Recognition of a bacterial NlpC/P60 domain-containing protein by a minibinder

A phenylalanine sits on a short helix of this bacterial NlpC/P60 domain-containing protein, with a tryptophan beside it and acidic residues on either side. A 72-residue minibinder is modelled with its sheet across this patch. All structures and binding effects described here are computed, and experiments might show otherwise.

Target sequence: MRLVEAARGYLDVKWRHMGRSRFGIDCVGLVLLAARDLGHLVEDVPEYVRGAHGYDVVREIAARTRPASLGALREDLIILFRESIYPCHCGILGAGPHGWTLVHAHAKSGKVVEDPYDFWAELATHAFALPDREG

Starting binder: GDIEELLELLRRKGFNPVRTKPLVIIVRARNYTIKIALYGDRAYVRITYKGSDDPEYLHATLEDFKKIVESQ

At the outset, binder residues K35, A37, Y44, R46 and Y57 surround that phenylalanine, F119, while binder Y39 reaches the target loop at H98 and G99. Each design is made from, and compared with, the best so far, called the parent sequence.

The K35F/D53Y/P55F design is predicted to diminish binding. The new rings at 53 and 55 gain packing, against target S84 and I85 and against H106, K108 and W120, respectively. However, F35 gives up the lysine's salt bridge to target E122 and its hydrogen bond to the D118 backbone, and binder Y57 loses contact with target H106 and W120. The losses seem to outweigh the gains.

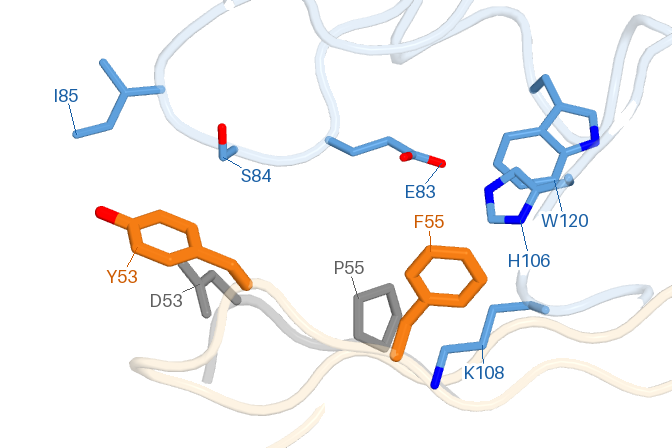
P55F and D53Y near target S84, I85, K108 and W120, with old side chains in gray, new ones in orange and target residues in blue. Here and below, any dashes link polar atoms that lie close in one sampled model; the discussion ignores those that don't recur across predictions.

With K35Y/Y39N, predicted affinity falls sharply, and the binder cannot be placed reliably. In the parent sequence, Y39 lies against target T101 and P116 and hydrogen-bonds to the backbone of H98 and G99. Asparagine is probably too short to do the same, though losing K35 may also matter.

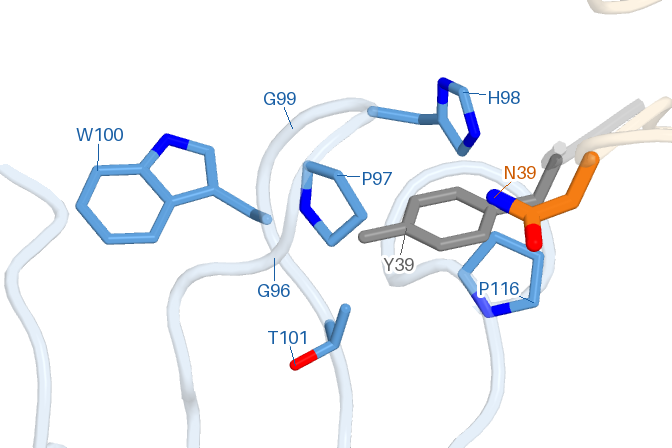
Y39N beside target H98, G99, T101 and P116.

K13M/S71A leaves predicted affinity essentially unchanged. Both positions lie on binder helices and make no lasting contact with the target before or after mutation. The starting binder remains the parent sequence.

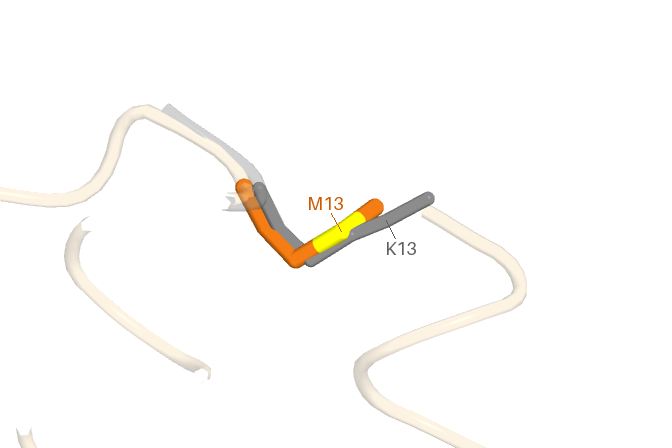
K13M, with no target residue near enough to draw.

Y39L/V45M is strongly disfavored by the calculation. Leucine still touches target H98 and P116 but has no hydroxyl to offer the loop backbone. Binder position 45 only grazes target F119 in either form, so the missing tyrosine is the likelier cause.

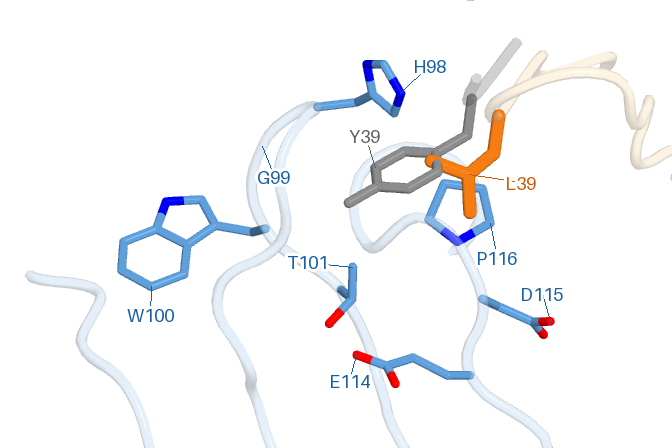
Y39L among target H98, G99, T101 and P116.

K21L/A29G/H59K is predicted to stabilize the complex. On the binder's fifth strand, a histidine that scarcely reached the target gives way to a lysine that hydrogen-bonds to target S109 and forms a salt bridge with D115. This plausibly outweighs the loss of the salt bridge from K21 to target D118 and of a backbone hydrogen bond from binder P55 to target K108. Loop position 29 stays out of the interface. All three mutations enter the parent sequence.

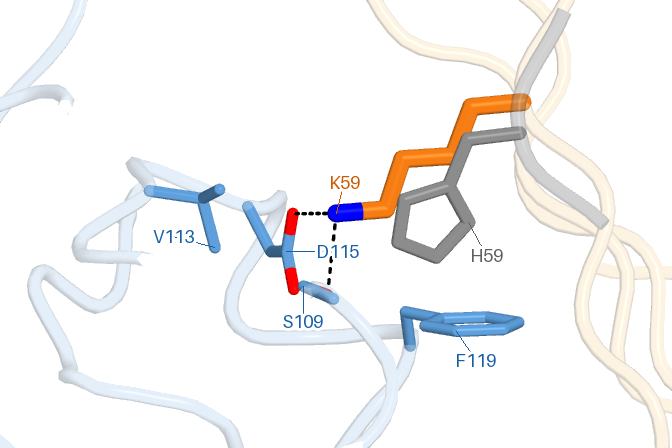
H59K with target S109, V113, D115 and F119.

V45W/K59F is expected to reduce affinity greatly, and no dependable binding mode emerges. Phenylalanine cannot reproduce the lysine's polar links to target S109 and D115, and a bulky tryptophan may also disturb the binder's fourth strand.

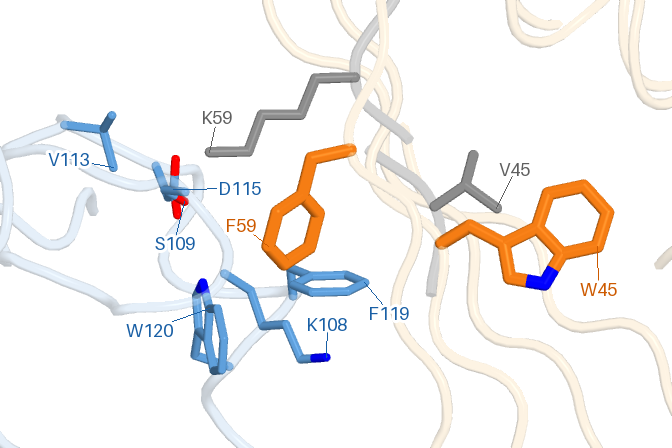
K59F and V45W near target S109, D115, F119 and W120.

A37S/Y39H is predicted to destabilize the complex severely, leaving its geometry uncertain. Serine puts a polar group where alanine met the ring of target F119, and histidine has less reach than tyrosine toward the loop backbone. Either could be responsible.

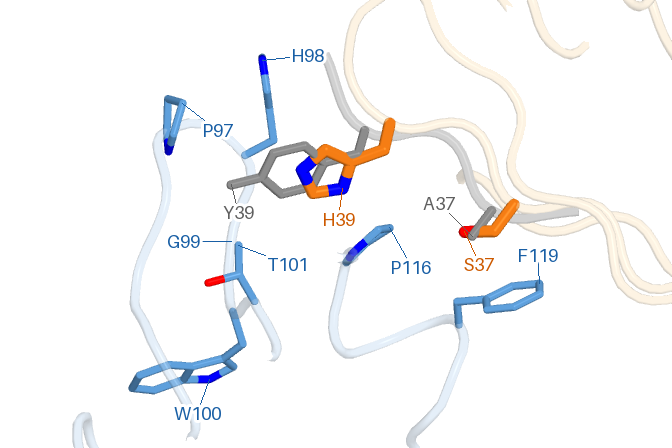
Y39H and A37S with target H98, G99, P116 and F119.

For G40A/K59L, predicted affinity falls steeply. L59 no longer engages target S109 or D115. A40, like the glycine, only brushes target H98, yet its neighbor Y39 loses its hydrogen bonds to the target loop. Glycine may permit a backbone shape that aims the tyrosine.

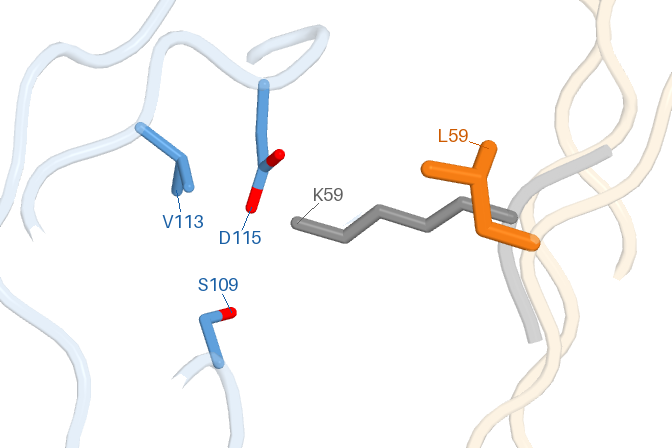
K59L opposite target S109, V113 and D115.

The calculation strongly disfavors L21R/Y39N. Arginine restores a salt bridge to target D118, but N39, much like leucine earlier, touches H98 and P116 without bonding to the loop backbone. The regained charge pair apparently cannot make up for the tyrosine.

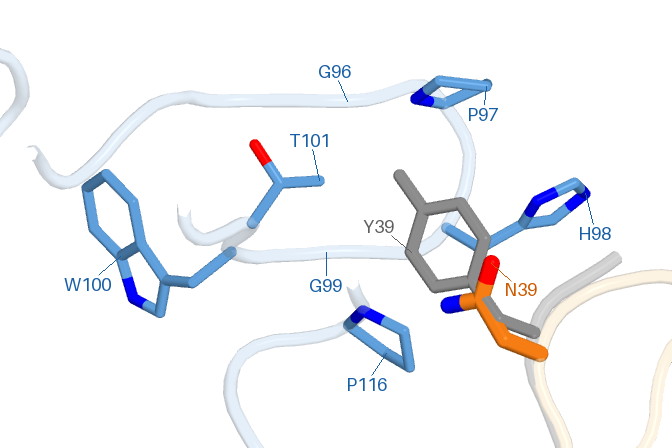
Y39N facing target H98, G99, T101 and P116.

G40A/R46H/D54L is predicted to diminish binding greatly, and yields no trustworthy arrangement of the two chains. In the parent sequence, R46 rests against target F119, hydrogen-bonds to its backbone and pairs with E122, while binder D54 pairs with target K108. Both charges disappear along with the glycine, so the cost cannot be apportioned.

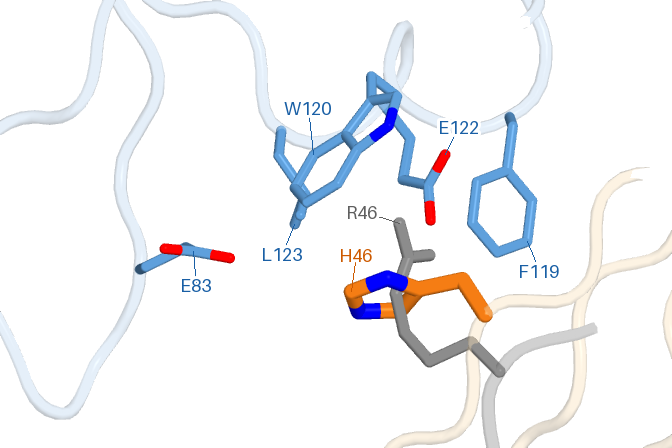
R46H, overlaid on the parent pose, near target F119, W120 and E122.

R46K/Y57Q is expected to reduce affinity by a wide margin, with the binder's position unresolved. Lysine keeps the charge but lacks arginine's flat, hydrogen-bonding guanidinium group. Glutamine removes a ring that lay against target H106, K108, F119 and W120. Both changes could loosen the enclosure of F119.

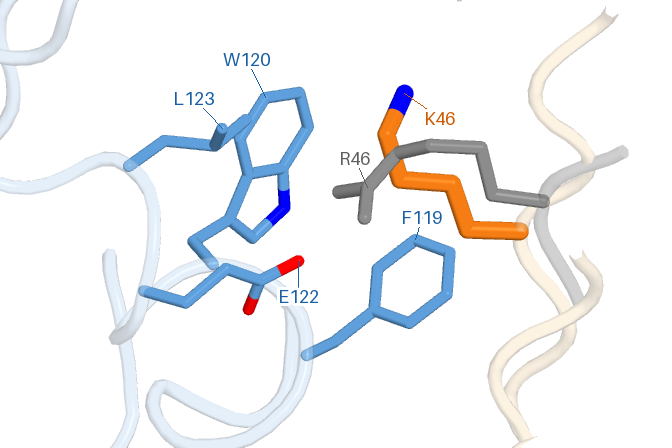
R46K, overlaid on the parent pose, beside target F119, E122 and L123.

Predicted affinity also falls heavily with G40V/R46S. Valine makes fuller contact with target H98 and serine still touches F119, but the arginine's salt bridge and hydrogen bond are gone. Binder K35 and Y39 lose their bonds to the target backbone too, suggesting that the disturbance spreads across the sheet.

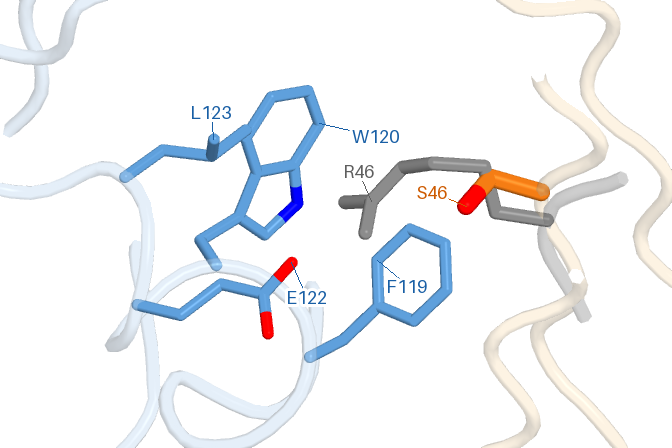
R46S with target F119, W120, E122 and L123.

G40D/R46I is heavily disfavored by the calculation, which settles on no clear complex. Isoleucine cannot pair with target E122, and aspartate may strain the binder loop. Because glycine and arginine are again replaced together, their roles remain entangled.

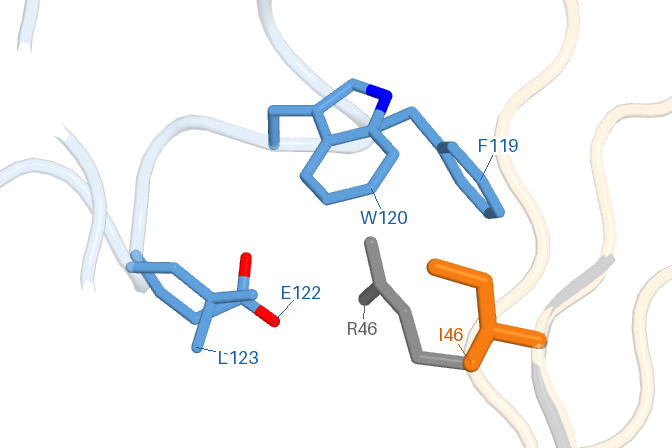
R46I, overlaid on the parent pose, near target F119, W120 and E122.

L21K/T48R is predicted to boost binding. Lysine returns to the binder's first strand and recovers its salt bridge with target D118, and the backbone of binder P55 again bonds to target K108. R48 only skims target S84, so its contacts explain little, although extra positive charge may suit this acidic site. Both mutations are carried forward.

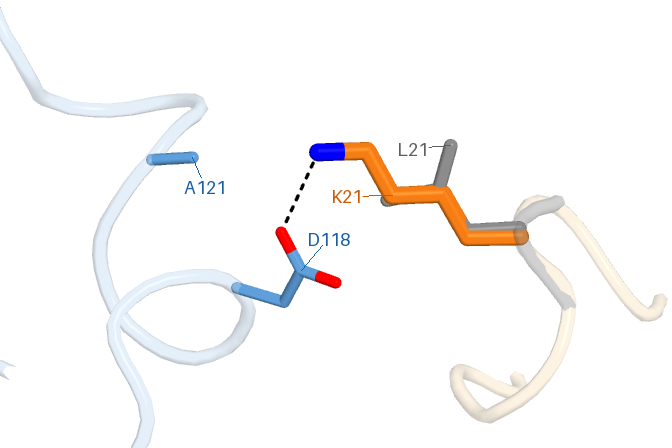
L21K next to target D118 and A121.

Y57I/K59R is expected to enhance affinity. Isoleucine gives up the tyrosine's hydrogen bond to target E83 and its contact with H106, but stays against K108, F119 and W120. Arginine preserves the links to target S109 and D115 and adds packing against V113. Elsewhere, binder Y39 and R46 gain contact with target G96 and W120, respectively, while the P55 hydrogen bond lapses. The pair may seat the sheet more snugly, and this design becomes the parent sequence.

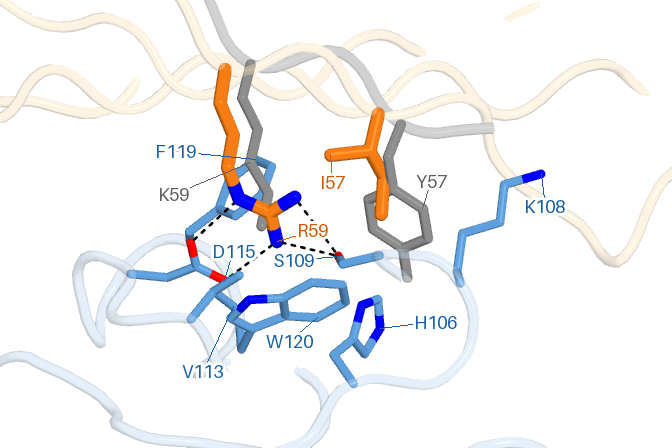
Y57I and K59R among target K108, S109, V113, D115, F119 and W120.

R46A/R59L is predicted to destabilize the complex greatly, and no credible placement is found. Neither replacement can form the arginines' hydrogen bonds or their salt bridges to target E122 and D115, which probably accounts for the result.

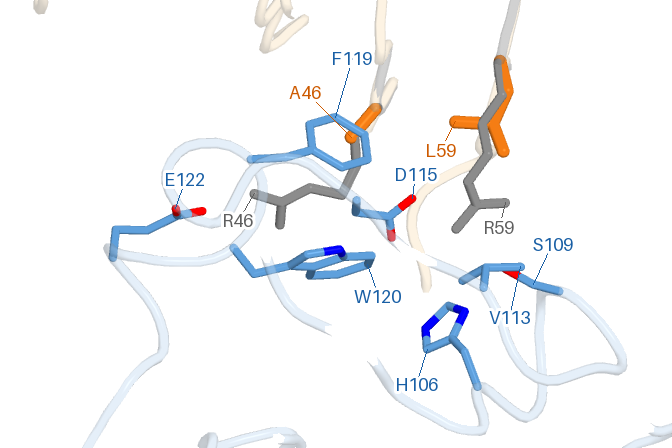
R59L and R46A, overlaid on the parent pose, with target S109, D115, F119 and E122.

The best design overall differs from the start by A29G/T48R/Y57I/H59R, and its predicted affinity is far higher.

Final binder: GDIEELLELLRRKGFNPVRTKPLVIIVRGRNYTIKIALYGDRAYVRIRYKGSDDPEILRATLEDFKKIVESQ

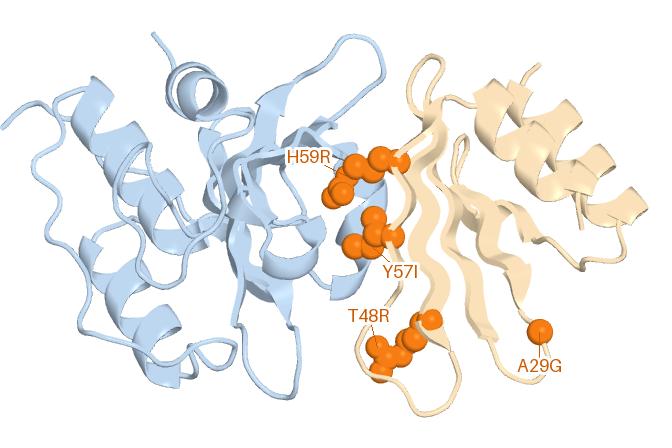
The final complex, with the target in pale blue, the binder in pale orange and side chains that differ from the start as orange spheres.

The predictions favor a binder that encloses target F119 in nonpolar surface and meets the surrounding acids with positive charge. Binder A37, Y44 and I57 supply the packing, and position 57 need not be aromatic. K21 pairs with target D118, K35 and R46 with E122, and a long basic side chain at 59 with D115, while binder D54 answers target K108. The target backbone is held by hydrogen bonds from K35 and R46 at the helix and from Y39 at the loop.

The calculations argue against shortening Y39, replacing G40 or R46, or putting hydrophobic residues at 35 or 59. Every design with such a change is disfavored, although each also carries other mutations. On this surface, added hydrophobic bulk appears to be a poor trade for a side chain that makes both a salt bridge and a hydrogen bond.